Interviewer: What chemical problem does this site on the DUF2262 domain-containing protein pose?

Designer: A binder must cover hydrophobic side chains on strands and loops while accommodating exposed backbone and nearby glutamates. The structures and binding effects here are computed, not measured, and may be mistaken.

Interviewer: The target sequence is: MNKQQLLALWQGKSWESSPAGIYFLSRKYDKELHFSFSGYSEKDVKSVPDVFMKRLAAKITELDDKALSLIKEKFPKENVECISLTDVMFDKSGCYDAFALGYYVGESPAGELYLLVSFNDEFQDNPEVVCEVY

The starting nanobody is: EVQLAESGGGLVEPGGSLRLSCAASGRTSGITVWGWGRQAPGKQRELVATIAFETLTFYVDSVKGRFTISRDNAKNTVYLQMNSLKPEDTAVYYCNANVQLNSGDHENSWGQGTQVTVSS

Predicted starting complex, target first:
């Protein structure tokens, strides 16, 4: 999927391109979603199948609900209604499988704290909720 | 809006202990992370400890093994147990809360601070 198609799909205005990757902000669904393609070149993003990206956009609400359910299972005594999806993350290393949904939680002494739920290219979740500090 | 009130600061000898408390009021249901920052004279404020979801704790290296953060959700209160205190721990200690808003945005709130002085 090319730059114009991807930004149109997610109602993004522009993207940042650097050796570290490709980053853009989405305003779809009246919320701020940060897309990151860590380690991707523009060619690498273009190689992501159109069908996959369109299906992700169509299912994002279902995937969000599924990820929040896994987070609630991991933290059953916590009020997880106060957290919401903030990030859609791709990493060229494959560390998130096909992609991860990220949930910003707050600051820590070492950086920003996120909860991540990874999905494969068939949109099946990894039940291990990962805590990352960036 | 969240209001934070610290207590428990004071003067202590090197090697001593103190327990700080921070009570939250206002819109506390949106708090995702509680924390403690400190500001020494002539320095910038730094986060030293945070706790998310009662179980996820993070510390700056200089306080690991000496400081313990904990919280009591029923009282909307976070604690910092400070053991083996050193003169370099002398600072104003501030309570911090990260609050998730209904819009999905986040706010950071800071308390007024409580003085900790470690001196012989």
């Amino acid at each position: 999927m090319n730059k114009q198609q991807l930004l149109a799909l997610w109602q993004g205005k522009s993207w940042e391109s650097s050796p570290a990757g490709i980053y853009f902000l989405s305003r779809k669904y009246d919320k701020e979603l940060h897309f990151s393609f860590s380690g991707y070149s523009e060619k690498d993003v273009k190689s992501v199948p159109d069908v996959f990206m369109k299906r992700l956009a169509a299912k994002i609400t279902e995937l969000d609900d599924k990820a929040l359910s896994l987070i609630k299972e991991k933290f059953p005594k916590e009020n997880v209604e106060c957290i919401s999806l903030t990030d859609v993350m791709f990493d060229k290393s494959g560390c998130y499988d096909a992609f991860a949904l990220g949930y910003y939680v707050g600051e820590s002494p070492a950086g920003e704290l996120y909860l991540l739920v990874s999905f494969n290219d068939e949109f099946q979740d990894n039940p291990e909720v990962v805590c990352e500090v960036y | 809006e969240v209001q934070l009130a610290e207590s428990g600061g004071g003067l202590v000898e090197p090697g001593g202990s103190l327990r700080l408390s921070c009570a939250a009021s206002g819109r506390t249901s949106g708090i995702t992370v509680w924390g403690w920052g400190r500001q020494a004279p002539g320095k910038q404020r730094e986060l030293v400890a945070t706790i998310a979801f009662e179980t996820l704790t993070f510390y700056v290296d200089s306080v690991k093994g000496r400081f313990t953060i904990s919280r009591d959700n029923a009282k909307n209160t976070v604690y910092l147990q400070m053991n083996s205190l050193k003169p370099e721990d002398t600072a104003v200690y501030y309570c911090n809360a990260n609050v998730q808003l209904n819009s999905g945005d986040h706010e950071n709130s800071w308390g007024q601070g409580t003085q900790v002085t470690v001196s012989s």

Numbering each chain sequentially, how do they meet?

Designer: The binder's CDR2 loop sets F53 against target F75, E78, V105 and L115, and T50 and F58 against target S108 and P109. CDR1 and CDR3 hydrogen-bond to the target backbone at V105 and Y104, respectively. Binder framework residue R71 forms a salt bridge with target E78.

Interviewer: With that as the current lead, what about swapping the binder's A to Y at position 52 and F to R at position 53?

Designer: Predicted affinity decreases. Y52 reaches target G106 and L113, but R53 trades the phenylalanine's contacts for target C82, and the pose shifts. Either added bulk or lost hydrophobic packing could be responsible.

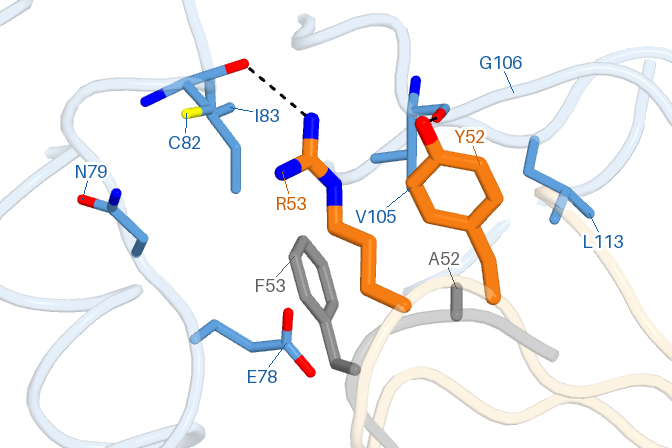
A to Y at position 52 and F to R at position 53 near target C82, V105 and L113, with old side chains gray, new ones orange and target residues blue. The close-ups each come from a single predicted structure, whose polar contacts are dashed; a bond that most other predictions lack is treated as absent in the text.

Interviewer: S to W at position 29, with T to I at position 50?

Designer: A large predicted loss. S29 only grazes the target, while T50 rests against target S108 and P109, where isoleucine may fit poorly. The mutant has no reliable pose to confirm that.

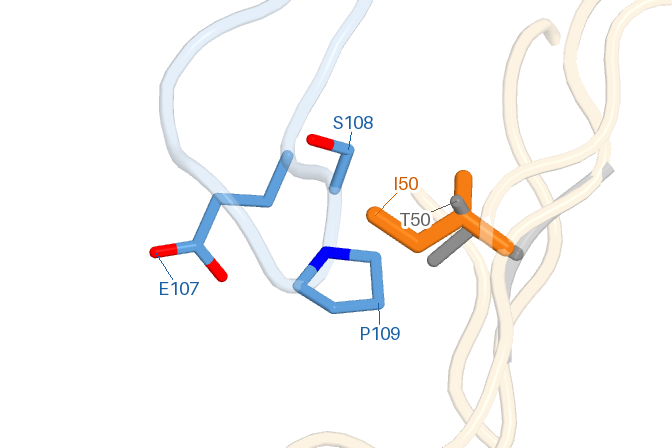
T to I at position 50, overlaid on the lead's pose beside target S108 and P109.

Interviewer: T to K at position 50, with G to T at position 104?

Designer: Predicted affinity decreases sharply, and no dependable complex emerges. A long, charged lysine may not suit threonine's spot against target P109, though replacing binder G104, near target S84, could also matter.

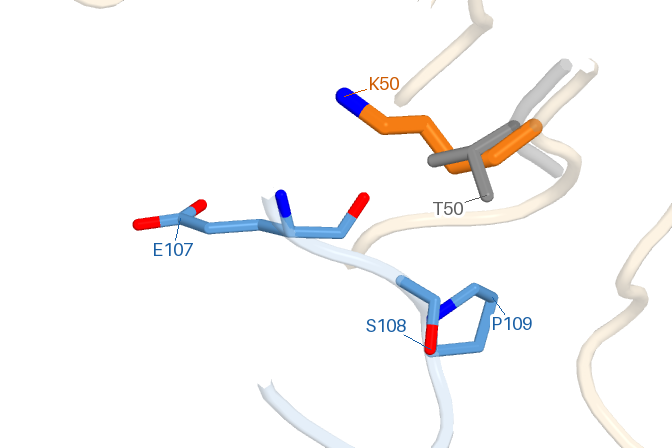
T to K at position 50, near target E107, S108 and P109.

Interviewer: F to D at position 53, with Y to K at position 59?

Designer: This is expected to reduce affinity greatly, and the binder's placement becomes uncertain. Y59 only brushes target P109, so I suspect the aspartate, which replaces a well-packed ring with negative charge near target E78.

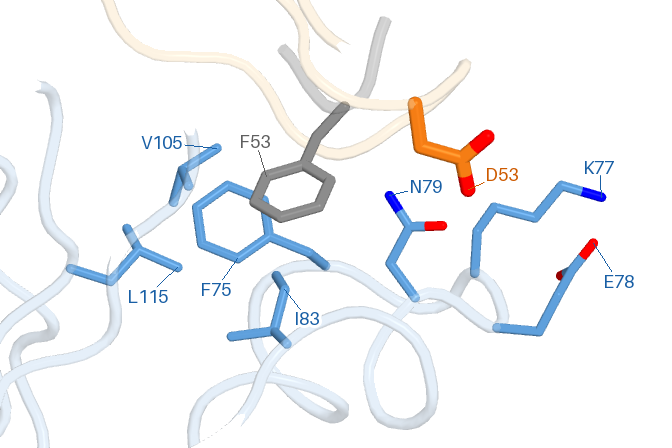
F to D at position 53, near target F75, E78 and L115.

Interviewer: G to A at position 30, with A to P at position 52?

Designer: A large predicted loss, with no trustworthy pose. Both original residues hardly meet the target, so contacts don't explain it. Restricting the backbone might distort either loop.

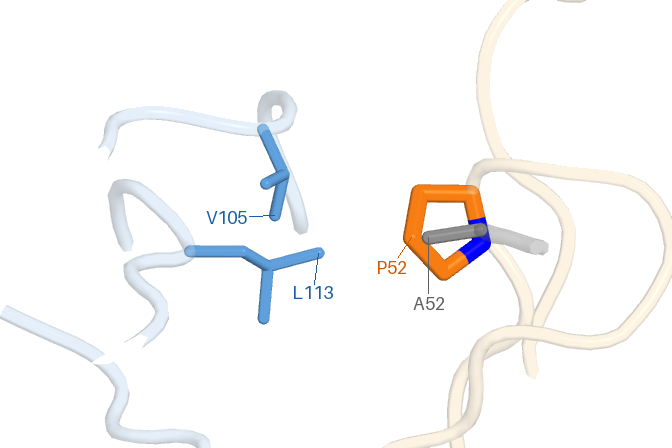
A to P at position 52, near target V105 and L113.

Interviewer: T to A at position 55?

Designer: Predicted affinity is essentially unchanged. Threonine's glancing contact with target F75 disappears, apparently at little cost. The starting design remains the current lead.

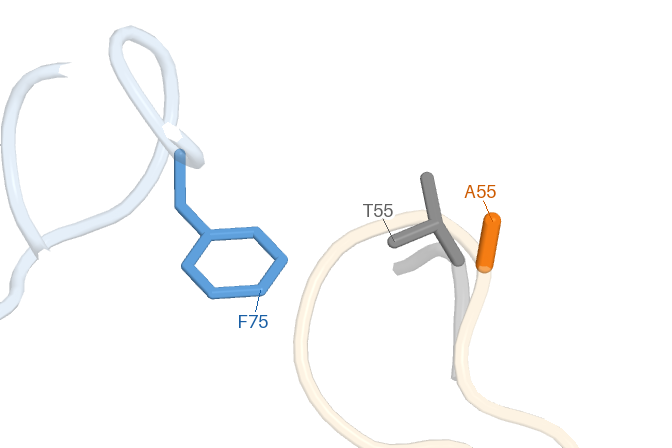
T to A at position 55, near target F75.

Interviewer: T to V at position 50, with F to A at position 58?

Designer: Predicted affinity decreases steeply, leaving no convincing pose. Alanine removes a ring spanning target S108, P109, L113 and V133, while valine keeps threonine's shape without its hydroxyl. Either loss could matter.

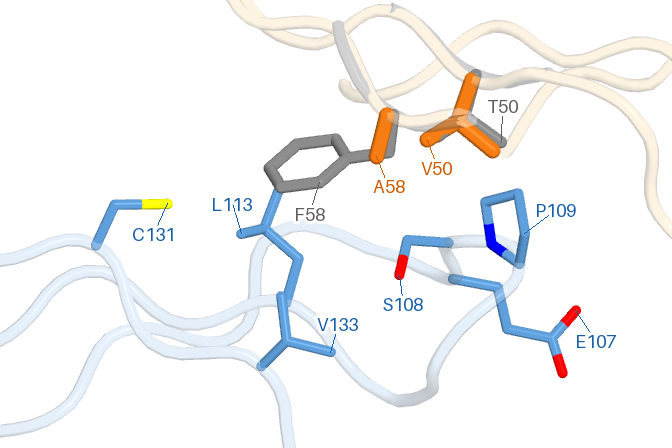
T to V at position 50 and F to A at position 58, overlaid on the lead's pose near target P109, L113 and V133.

Interviewer: Q to F at position 100, with S to T at position 103?

Designer: Predicted affinity increases, and this mutant becomes the current lead. Q100 touches target C82 and I83 and hydrogen-bonds to S84; F100 instead lies against target Y104 and V105, plausible partners for an aromatic ring. Binder position 103 makes no lasting contact either way, so phenylalanine is the likelier contributor, though the swaps aren't separated.

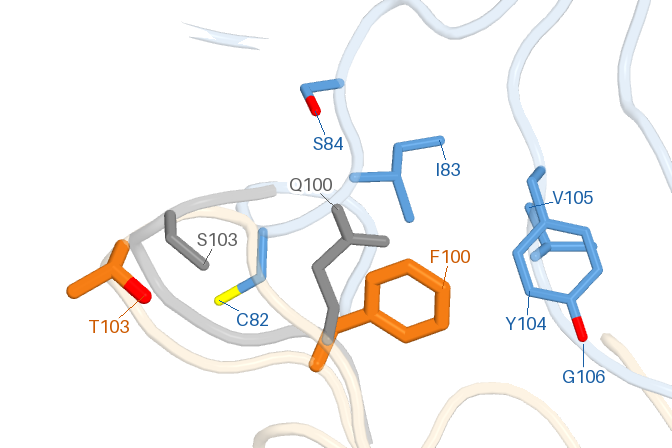
Q to F at position 100 and S to T at position 103, with target S84, Y104 and V105.

Interviewer: T to D at position 55?

Designer: A predicted gain, so D55 joins the current lead. Neither side chain holds a target contact here, suggesting an indirect effect. Neighboring binder E54 loses its close approach to the like-charged target E78 and meets target F75. Binder V33 also gains contact with target L113.

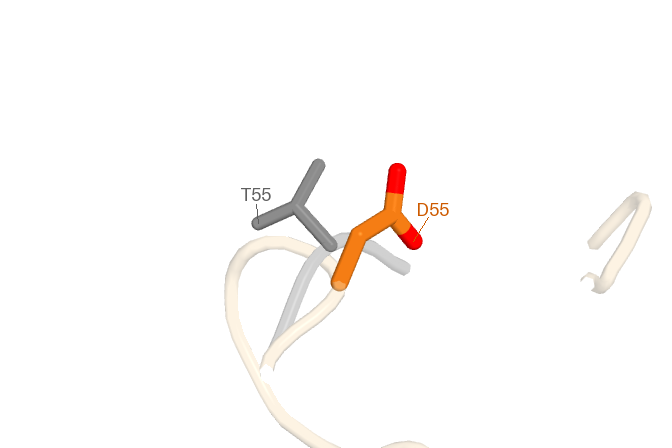
T to D at position 55, with no target residue close enough to draw.

Interviewer: V to I at position 33, with H to S at position 106?

Designer: The pair is expected to reduce affinity. I33 adds target V105 and G106 to valine's contact with L113, but serine nearly abandons histidine's packing against target Y104. Losing that ring may be the cost.

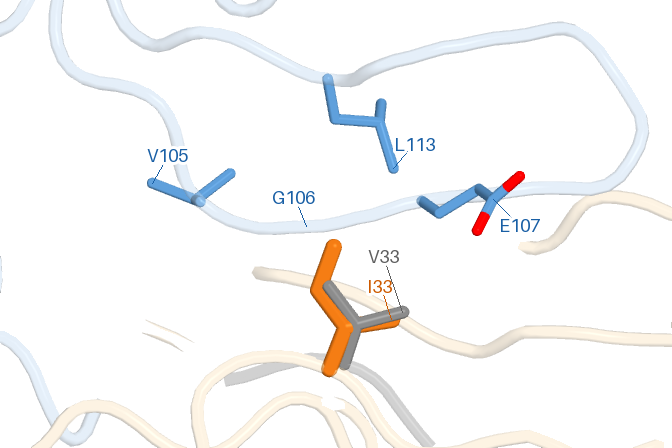
V to I at position 33, near target V105, G106 and L113.

Interviewer: V to I at position 33, with W to M at position 34?

Designer: Predicted affinity holds about level, and neither swap is kept. I33 adds contact with target G106, while position 34 stays unengaged. Isoleucine seems tolerated, which points toward serine in the previous mutant.

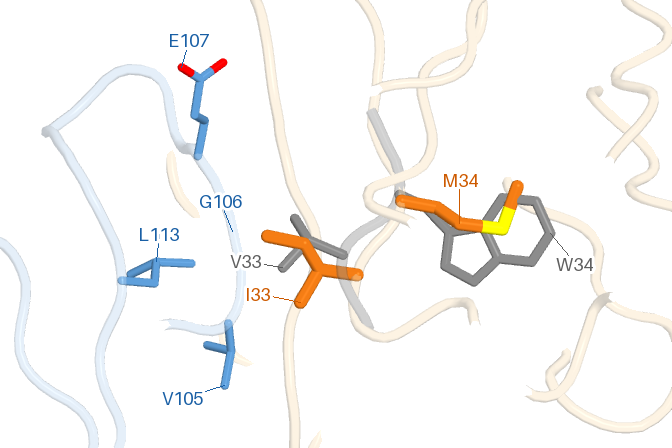
V to I at position 33 and W to M at position 34, with target G106 and L113.

Interviewer: G to H at position 30, with T to H at position 50?

Designer: A large predicted loss. H30 only skims the target. H50 still meets target S108 and P109, but binder F58 and V60 both lose that proline, suggesting the larger ring disturbs its neighbors' packing.

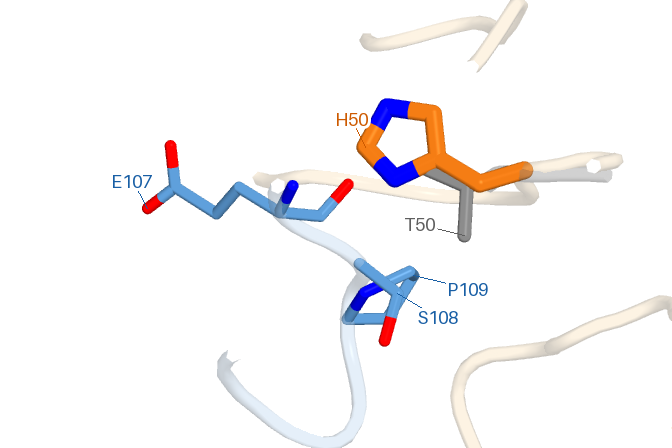
T to H at position 50, near target S108 and P109.

Interviewer: S to I at position 29, with F to E at position 53?

Designer: Predicted affinity decreases greatly, and the mutant cannot be placed reliably. S29 is peripheral, whereas the current lead's F53 sits among target E78, V80, V105 and L115. Glutamate probably suits neither the acid nor its hydrophobic neighbors.

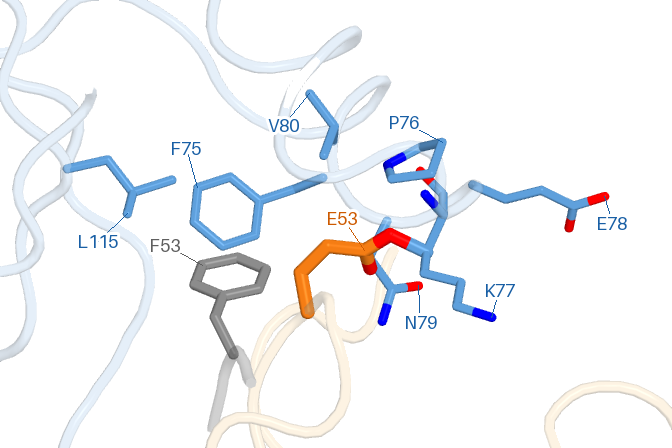
F to E at position 53, near target E78, V80 and L115.

Interviewer: N to D at position 98?

Designer: This swap alone is expected to reduce affinity sharply. Aspartate keeps asparagine's contact with target G106 and its hydrogen bond to the E107 backbone, but brings negative charge beside that glutamate. With shape nearly unchanged, repulsion is the likely cause.

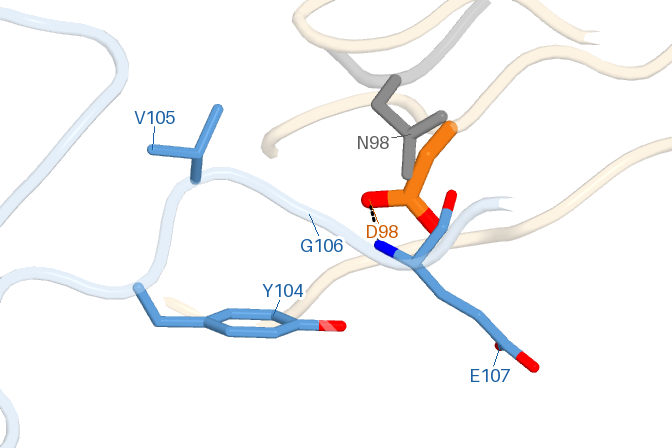
N to D at position 98, near target G106 and E107.

Interviewer: L to F at position 56, with F to L at position 100?

Designer: A predicted loss. Position 56 touches target C131 either way. In the current lead, F100 spans target C82, I83, Y104 and V105; leucine keeps only C82 and I83, perhaps lacking the reach to bridge loop and strand.

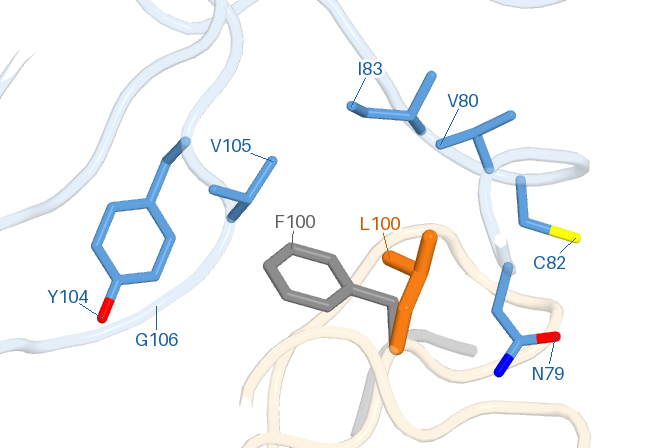
F to L at position 100, with target C82, I83, Y104 and V105.

Interviewer: N to L at position 98, with F to V at position 100?

Designer: Predicted affinity decreases. V100 lets go of target Y104 and V105. L98 picks them up but cannot make asparagine's hydrogen bond to the target E107 backbone. Either swap could carry the cost.

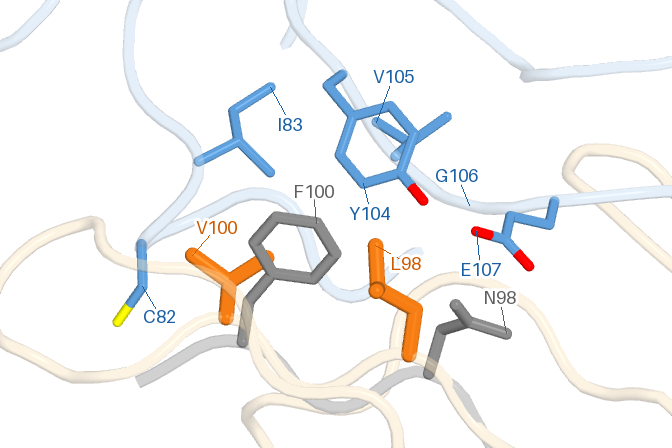
N to L at position 98 and F to V at position 100, with target I83, Y104 and E107.

Interviewer: T to Y at position 28, with H to Y at position 106?

Designer: Expected affinity stays much the same, so the current lead stands. Position 28 loses its backbone hydrogen bond to target N79, while binder S29 gains one. Y106 retains contact with target Y104, suggesting either ring serves.

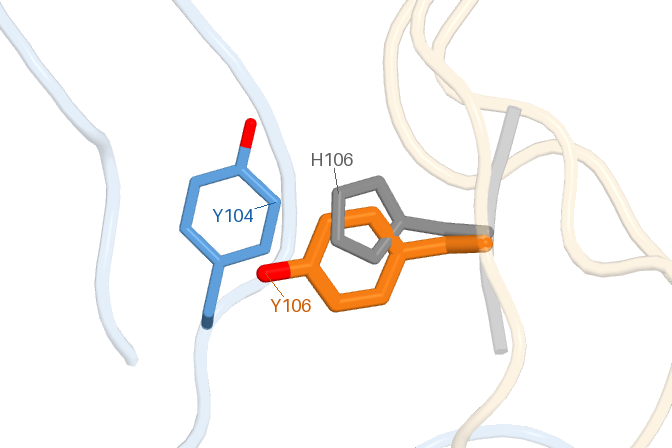
H to Y at position 106, beside target Y104.

Interviewer: F to R at position 53, with F to M at position 100?

Designer: A large predicted loss, without a credible pose. Both rings contacting target V105 give way to flexible chains, one charged. Lost packing is plausible, but the swaps' shares are unknown.

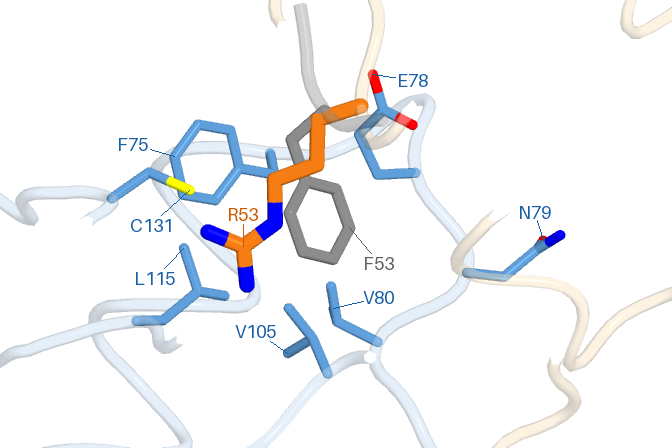
F to R at position 53, overlaid on the lead's pose near target E78, V105 and L115.

Interviewer: Which design comes out best?

Designer: The one carrying T to D at position 55, Q to F at position 100 and S to T at position 103. It shows a large predicted gain over the start, with moderate confidence in the modelled interface.

Its sequence is: EVQLAESGGGLVEPGGSLRLSCAASGRTSGITVWGWGRQAPGKQRELVATIAFEDLTFYVDSVKGRFTISRDNAKNTVYLQMNSLKPEDTAVYYCNANVFLNTGDHENSWGQGTQVTVSS

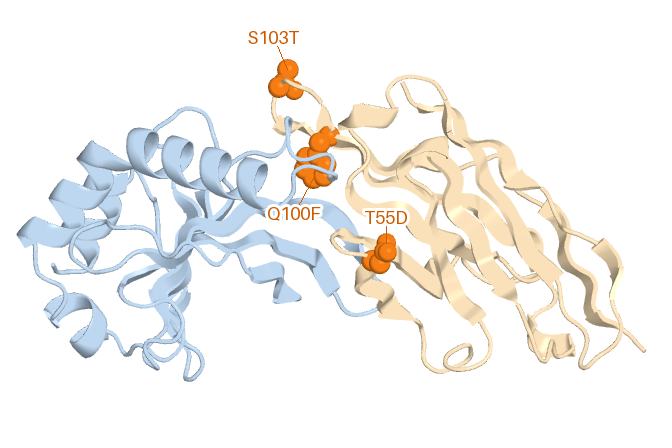
The final complex, with the target pale blue, the binder pale orange and side chains that differ from the start as orange spheres.

Interviewer: What does this target want from a binder?

Designer: The predictions favor aromatic rings over its hydrophobic patches: binder F53 against target V80, V105 and L115, F58 against target P109, L113 and V133, and F100 bridging target I83 and Y104. On the binder, they also favor a small threonine at 50, a neutral hydrogen-bonding asparagine at 98, a ring at 106 and aspartate at 55, just outside the contact surface.

They argue against negative charge at binder position 98 and, less certainly because those swaps come in pairs, against charge at 53, bulk at 50, proline at 52 and smaller side chains at 58, 100 or 106.